Engineer: The target is a SnoaL-like domain-containing protein from Halobacteria.
Target sequence: MADTDTDAADADPEAVVRDYYDAVDAERYDELVSLFTDDVRYERPGQVAITGREELREFYLTGRPLEDGSHEIHDVLVDGTAAAVRGTFSGVQDGERVEFGFADVHELEEGQIARRYTFTDRDEV
Starting binder: MSRLSRRLLVVFVVALMIRYKAKTLSREEFERFYRRNRERLEEYFGGEPPEERERLLRLLDEVYEEIVEEFYGSQ

Predicted starting complex, target first:
């Protein structure tokens, strides 16, 4: 990006993960996928892991059970290239309003998310 | 003081989420919520050597016991 204030090779993990939440809430899925490595692994409770950008794109385009979402970030903890986020999600699932707490872990490689895990106060998301 | 490892950072953020729920749940509800998230954390560490996985889960268990004593210790 010509006008970014962040060097790509030294991208701040907090800034990268906040970009993730902005992109997913805005449903900008091409931008969202570009934040991840080619060989990303994304794990969620009770679900088969999503591996690679192609599966990730398909998940966000057609497979994601959550719509019209908004992530409220409460805590961000950074250590090296890892960022852990605690927050509250509000959105729509199966036509119903839902709200739940979450904790996400993002592990970065060279400024991109390589591994992502989600913990929630619900059985499945 | 040394930096927190990525593994300890994950344990701490899960513990924070769990601690906030203790404020609103009964002891029985909290225990069920804890067991489920402990299981999820075990899955997250599935690629770790078993001894390291058990060490990290013991740290979470210790935090859980402190939370139980703090919020339910007179029960």
């Amino acid at each position: 990006m010509a006008d970014t204030d962040t060097d790509a090779a030294d991208a701040d993990p907090e800034a990268v993960v906040r970009d993730y939440y902005d992109a997913v809430d805005a449903e900008r899925y091409d931008e969202l996928v570009s934040l991840f490595t080619d060989d990303v692994r994304y794990e969620r409770p009770g679900q088969v892991a999503i591996t690679g950008r192609e599966e990730l794109r398909e998940f966000y385009l057609t497979g994601r059970p959550l719509e019209d979402g908004s992530h409220e970030i409460h805590d961000v903890l950074v250590d090296g290239t890892a960022a852990a986020v605690r927050g509250t999600f509000s959105g729509v699932q199966d036509g119903e309003r839902v709200e739940f707490g979450f904790a996400d872990v993002h592990e970065l490689e060279e400024g991109q998310i390589a591994r992502r895990y989600t913990f929630t106060d619900r059985d499945e998301v | 003081m040394s930096r927190l490892s990525r593994r300890l950072l994950v344990v701490f953020v899960v513990a924070l989420m769990i601690r906030y729920k203790a404020k609103t749940l009964s002891r029985e509800e909290f225990e069920r919520f804890y067991r489920r998230n402990r299981e999820r954390l075990e899955e997250y560490f599935g690629g770790e050597p078993p001894e390291e996985r058990e060490r990290l889960l013991r740290l979470l268990d210790e935090v859980y016991e402190e939370i139980v004593e703090e919020f339910y210790g007179s029960q």

Analyst: Structures and binding verdicts alike are computed, each verdict resting on a predicted interface and none on a measurement.

Engineer: The start is the first incumbent. Step 1 pairs L to F at position 16 with M to Y at position 17, both in helix 1. Is binding gained or reduced?

Analyst: Reduced, by prediction. In the incumbent, M17 lies against the target's F102, A103, F119 and T120, while L16 only grazes L77 and R86. The variant has no reliable modelled pose, so its new contacts can't be read. Perhaps the bulkier aromatic rings fit poorly here. The incumbent stays.

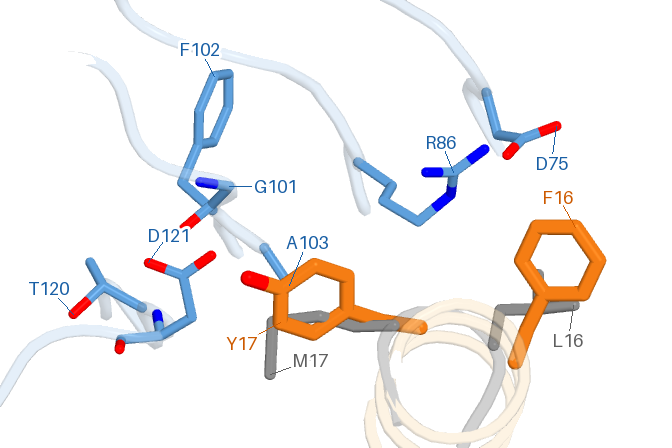
Close-up of L to F at position 16 and M to Y at position 17, laid onto the earlier design's pose, old side chains gray, new ones orange and target residues blue, including R86, F102 and A103. Each close-up shows one of several predicted models, with close polar atoms joined by dashes; the discussion ignores those that don't recur across predictions.

Engineer: Step 2 has V to I at position 13, V to M at position 14 and Y to F at position 44. Suppose all three were present. Would this become a poorer binder?

Analyst: Yes, a poorer one is predicted. V13 sits against the target's L77, A84 and A103, and V14 against F119. In helix 2, Y44 packs on Y117 and F119 and hydrogen-bonds to E107. F44 has no hydroxyl for that bond, a possible part of the loss, but the variant's placement is too uncertain to divide the blame. The incumbent stays.

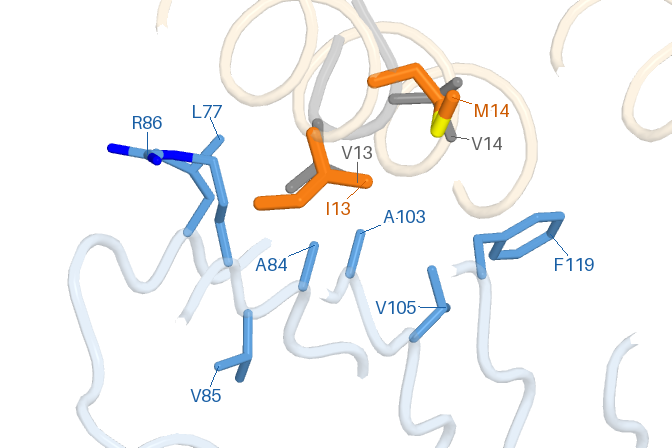
Close-up of V to I at position 13 and V to M at position 14, with the target's L77, A84, A103 and F119 among the residues drawn.

Engineer: Step 3 is a single mutation in helix 2, R to N at position 40. Does it make the association less stable?

Analyst: No, predicted stability is about the same. R40 packs on the target's P45 and F119, and its side chain hydrogen-bonds to the backbone of T120, R122 and D123. N40 keeps the packing but loses those bonds; its own backbone bonds to Y117 instead. Elsewhere, the binder's M17 reaches D121 and its E43 bonds to the backbone of the target's G46. These gains may offset the loss. The incumbent stays.

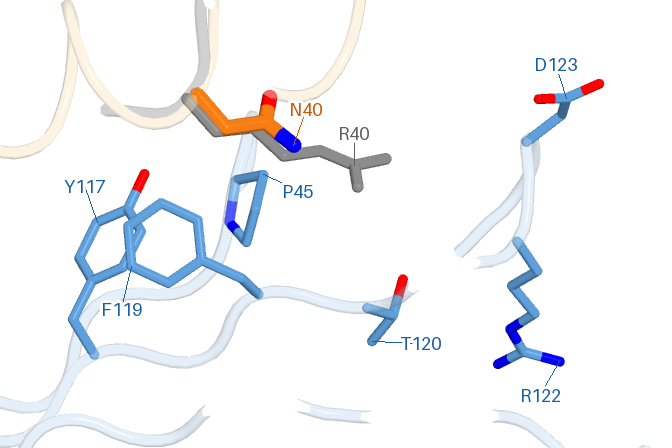
Close-up of R to N at position 40, with the target's P45, Y117, F119, T120, R122 and D123.

Engineer: Step 4 combines L to S at position 9, Y to F at position 20 and R to S at position 36. Does the variant retain, exceed or fall short of the incumbent's binding?

Analyst: It falls short, according to the model. L9 packs on the target's L77, V78, D79 and A84; Y20 packs on R86; R36 forms a salt bridge with D123. S36 carries no charge to keep that bridge, and S9 is small and polar, so either could contribute. No dependable pose shows what replaces the old contacts. The incumbent stays.

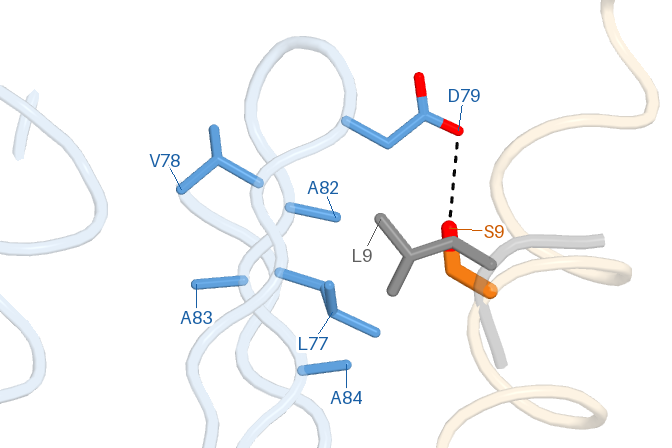
Close-up of L to S at position 9, with the target's L77, V78, D79, A82, A83 and A84.

Engineer: Step 5 brings L to F at position 9, K to E at position 21 and F to T at position 33. Does this improve binding?

Analyst: No, the prediction is worse. L9 covers the target's L77, V78, D79 and A84, K21 has a salt bridge with D121, and F33 packs on that same D121. E21 would set a negative charge near a negative residue, a likely handicap, though the three mutations can't be separated and the new pose is unclear. The incumbent stays.

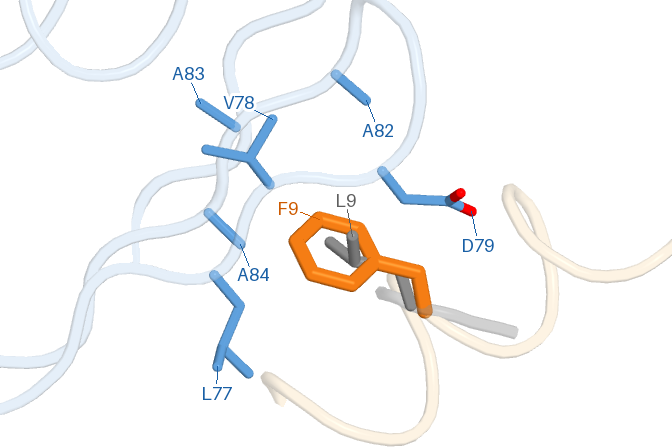
Close-up of L to F at position 9, with the target's L77, V78, D79, A82, A83 and A84.

Engineer: Step 6 joins R to Q at position 40 with G to R at position 46, in the loop after helix 2. How would you characterise the impact on the bound state?

Analyst: It is strongly stabilised, by prediction. Q40 still packs on the target's P45 and F119 but gives up R40's bonds to the backbone. R36 now makes such bonds, to T120 and R122, and M17 touches D121. G46 had no steady contact; R46 forms a salt bridge with E43, despite lying near the like-charged R41. That new charge pairing may help, but the two mutations arrive together. Both are carried forward in the new incumbent.

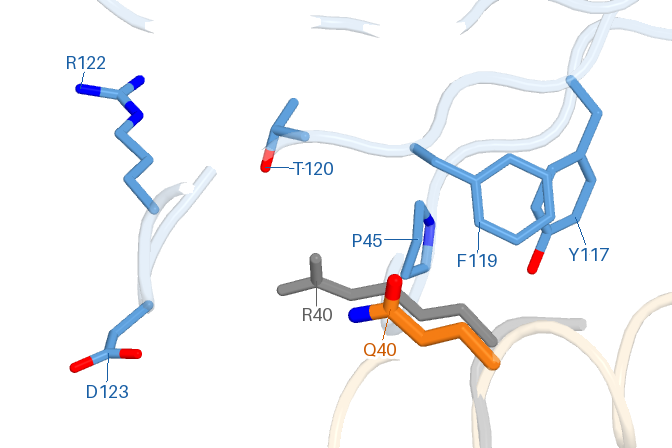
Close-up of R to Q at position 40, with the target's P45, Y117, F119, T120, R122 and D123.

Engineer: Step 7 tries Q to F at position 40 and Y to L at position 44. Is binding gained or reduced?

Analyst: Greatly reduced, in the prediction. Q40 packs on the target's P45 and F119; Y44 packs on Y117 and F119 and hydrogen-bonds to E107. L44 cannot make that bond, which may matter, but the variant's pose isn't trustworthy and F40 changes too. The incumbent stays.

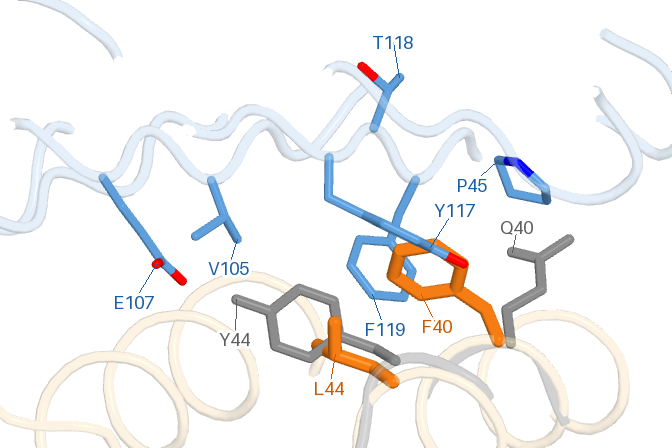
Close-up of Q to F at position 40 and Y to L at position 44, laid onto the earlier design's pose, with the target's P45, E107, Y117 and F119 among the residues drawn.

Engineer: Step 8 is F to L at position 33, alone, in helix 2. With it present, would this be a poorer binder?

Analyst: No, a better one is expected. F33 packs on the target's D121, and so does L33. The contact list therefore doesn't explain the gain; a smaller side chain may simply fit better. L33 joins the incumbent.

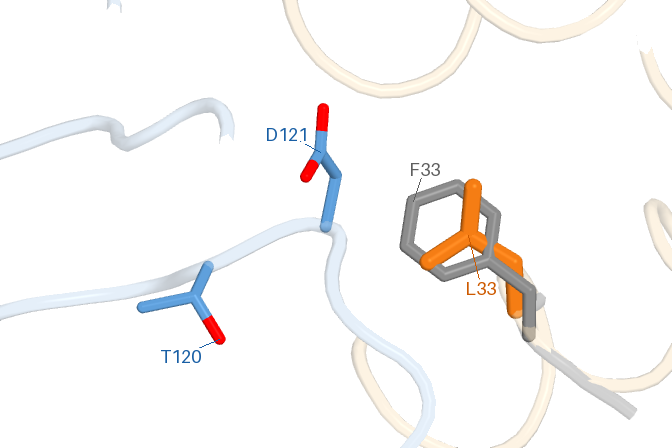
Close-up of F to L at position 33, with the target's T120 and D121.

Engineer: Step 9 puts R to H at position 36 together with Y to F at position 44. Does that make the association less stable?

Analyst: Yes, much less stable, as modelled. R36's side chain bonds to the backbone of the target's R122; H36 only packs on D123. F44 keeps Y44's packing on Y117 and F119 but loses the hydrogen bond to E107. Fewer polar contacts may account for the drop, with the shares unknown. The incumbent stays.

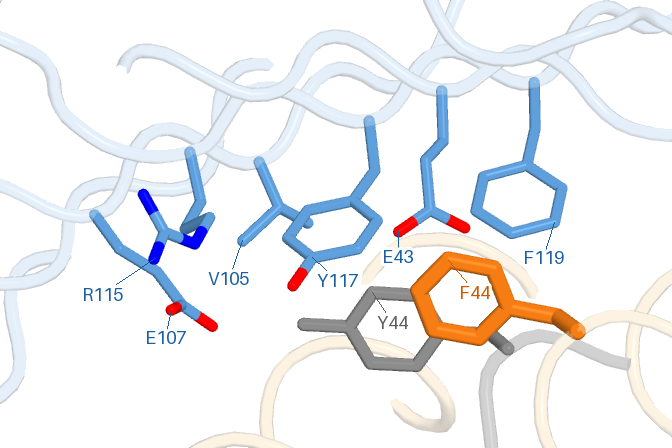
Close-up of Y to F at position 44, with the target's E43, V105, E107, R115, Y117 and F119.

Engineer: Step 10 returns to helix 1 with L to Y at position 16 and M to H at position 17. Does the variant retain, exceed or fall short of the incumbent's binding?

Analyst: It falls far short, by prediction. Y16 still packs on the target's R86, as L16 does. M17 spans R86, F102, A103, F119, T120 and D121, whereas H17 touches only G101, F102 and D121. V13 also loses A103. A K21 salt bridge with D121 and R36 packing on D123 appear, evidently without making up for it. The more polar H17 may suit this apolar patch less well. The incumbent stays.

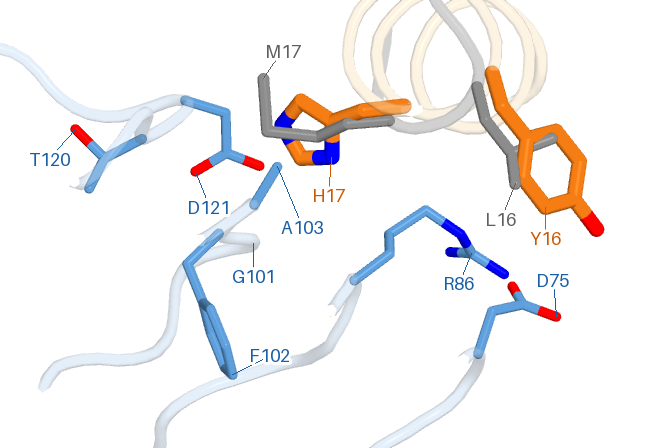
Close-up of L to Y at position 16 and M to H at position 17, with the target's R86, G101, F102, A103, T120 and D121 among the residues drawn.

Engineer: Step 11 is F to L at position 12 plus Y to F at position 44. Does it improve binding?

Analyst: No, binding is predicted to worsen. F12 packs on the target's L77; L12 has no steady contact. F44 retains Y117 and F119 but not the bond to E107, and R6 comes away from A82. Lost contacts at both mutated positions fit the result without ranking them. The incumbent stays.

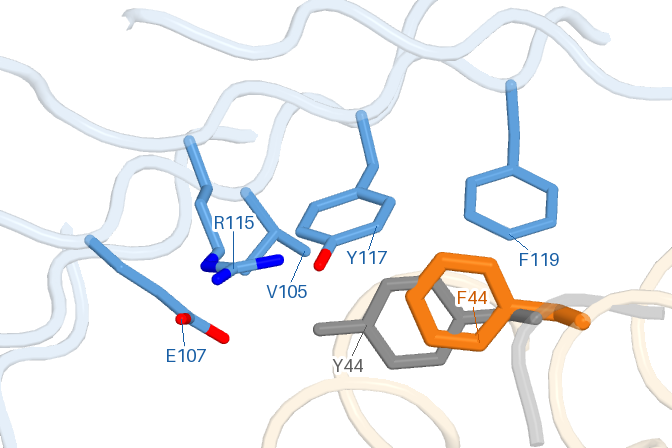
Close-up of Y to F at position 44, with the target's V105, E107, R115, Y117 and F119.

Engineer: Step 12 is Q to D at position 40, alone. What is its impact on the bound state?

Analyst: Essentially none, in the prediction. Q40 and D40 both pack on the target's P45 and F119, and that unchanged contact may be why the swap is tolerated. The incumbent stays, with Q40.

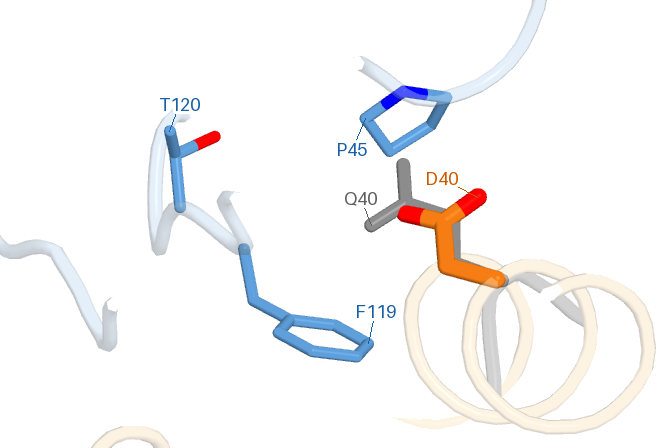
Close-up of Q to D at position 40, with the target's P45, F119 and T120.

Engineer: Step 13 has F to M at position 12, L back to F at position 33 and Y to G at position 44. Is binding gained or reduced?

Analyst: Reduced by a wide margin, the model suggests. F12 packs on the target's L77, L33 on D121, and Y44 on Y117 and F119 while bonding to E107. G44 has no side chain to do any of Y44's work, a plausible contributor. The pose is too uncertain to say more. The incumbent stays.

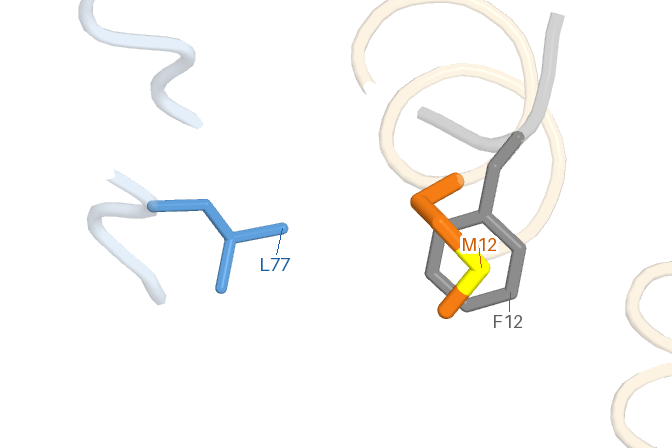
Close-up of F to M at position 12, with the target's L77.

Engineer: Step 14 is S to R at position 5, alone, near the start of helix 1. Would this make a poorer binder?

Analyst: No, about as good as before, by prediction. S5 hydrogen-bonds to the target's D79; R5 packs on it and forms a salt bridge. Q40's backbone also bonds to Y117. Swapping one polar contact for another may be roughly an even trade. The incumbent stays, with S5.

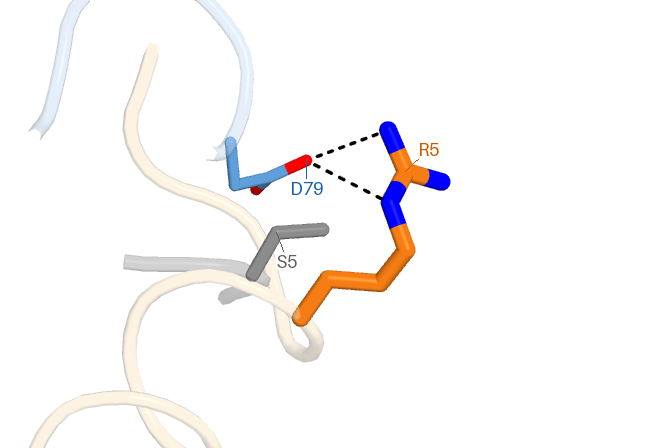
Close-up of S to R at position 5, with the target's D79.

Engineer: Step 15 brings S to R at position 5 again, now with L to I at position 9 and E to V at position 48. Is the association less stable?

Analyst: No, it is predicted to be more stable. R5 again has its salt bridge with the target's D79. I9 keeps L9's packing on L77 and D79 but loses A84, R6 no longer packs on E107, and position 48, in the loop, has no steady contact before or after. The contacts don't explain the gain. R5 alone was about neutral, so the benefit belongs to the set. All three are carried forward.

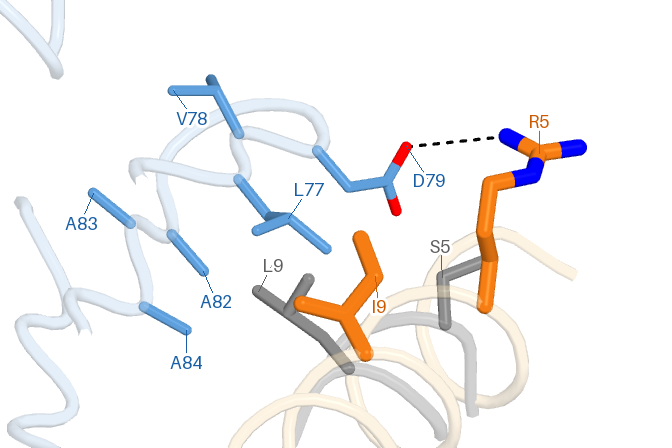
Close-up of S to R at position 5 and L to I at position 9, with the target's L77, V78, D79, A82, A83 and A84.

Engineer: Step 16 pairs E to K at position 31 with Q to D at position 40, both in helix 2. Does it retain, exceed or fall short of the incumbent's binding?

Analyst: It retains it, as predicted. Position 31 has no steady contact with either residue. D40 keeps Q40's packing on the target's P45 and F119, and its backbone bonds to Y117. The preserved packing may again explain the tolerance. The incumbent stays.

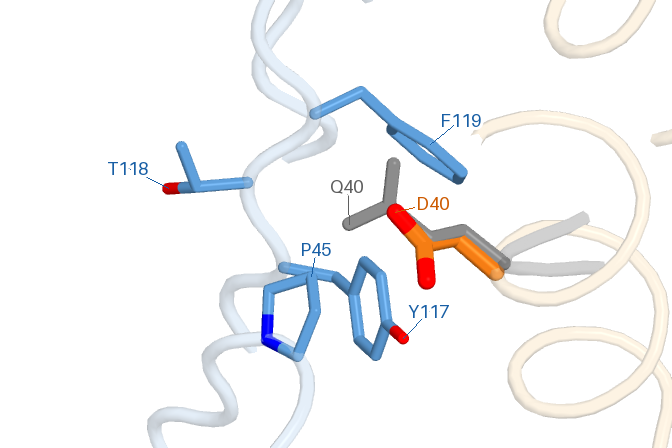
Close-up of Q to D at position 40, with the target's P45, Y117, T118 and F119.

Engineer: Step 17 has R to K at position 6, S to T at position 26 and F to N at position 30. Does it improve binding?

Analyst: No, the prediction is worse. R6 hydrogen-bonds to the target's T81 and packs on A82; K6 keeps only A82. Positions 26 and 30 have no steady contact either way. I9 gains A82 and K21 a salt bridge with D121, but F12 loses L77 and L16 trades R86 for D75. The lost T81 bond may contribute, though three mutations are in play. The incumbent stays.

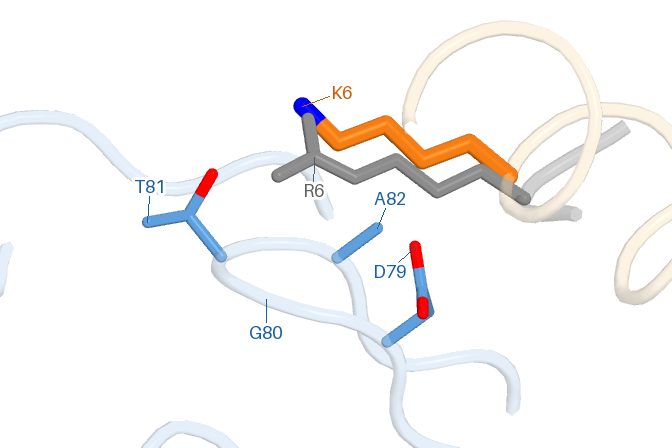
Close-up of R to K at position 6, with the target's D79, G80, T81 and A82.

Engineer: Step 18 is L to G at position 41, alone, in helix 2. What is its impact on the bound state?

Analyst: It is severely destabilised, by prediction. L41 packs on the target's F119, which G41 scarcely meets. Losing the apolar side chain is the likely reason, though glycine can also loosen a helix. The incumbent stays.

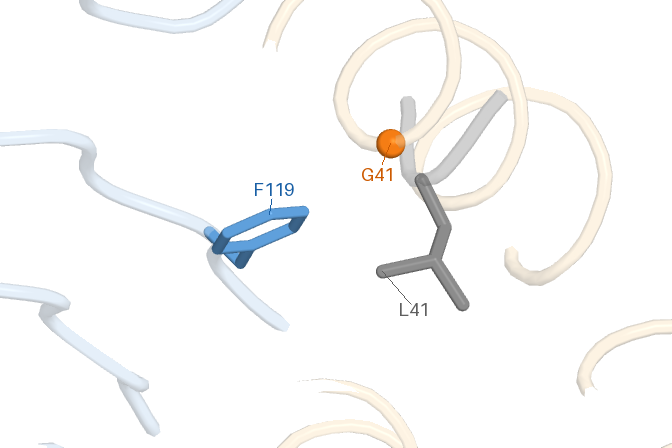
Close-up of L to G at position 41, with the target's F119.

Engineer: That was the last step. Which design stands?

Analyst: The one from step 15, carrying Q40, R46, L33, R5, I9 and V48. It is predicted to bind far better than the start.
Final design: MSRLRRRLIVVFVVALMIRYKAKTLSREEFERLYRRNREQLEEYFRGVPPEERERLLRLLDEVYEEIVEEFYGSQ

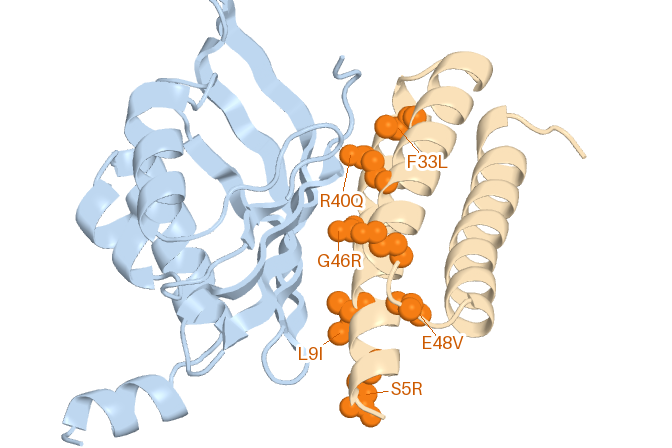
The whole final complex, target pale blue and binder pale orange, with the side chains that differ from the start as orange spheres.

Engineer: So what does this target want from a binder?

Analyst: The predictions favor an apolar core with charged residues around it. L41, against the target's F119, is the clearest case: removing its side chain alone is very costly. M17 spans the strands around F102, A103 and F119; Y and H there appear only in weaker variants, each beside a change at 16. V13 and V14 also pack here, and F12 covers L77, but their replacements were never tested alone. Position 9 accepts L or I, while S and F occur in weaker combinations.

At position 44, keep Y: it packs on Y117 and F119 and bonds to E107. F, L and G all sit in weaker variants, always in company. Position 33 favors L over F, shown by a single swap.

Around the edge, the target's acids suit positive side chains: R5 with D79, R36 with D123, K21 near D121 and R46 with E43. R5 is neutral alone, and R46 was tested only alongside Q40. Replacing R36 with S or H, or K21 with E, coincides with losses, again in combinations. R6 looks preferable to K, with the same doubt.

Position 40 is forgiving: N matches R, and D matches Q, while F appears only in a much weaker pair. Above all, avoid hollowing out the contact with F119, and be wary of giving up the bond to E107 or placing negative charge beside D121.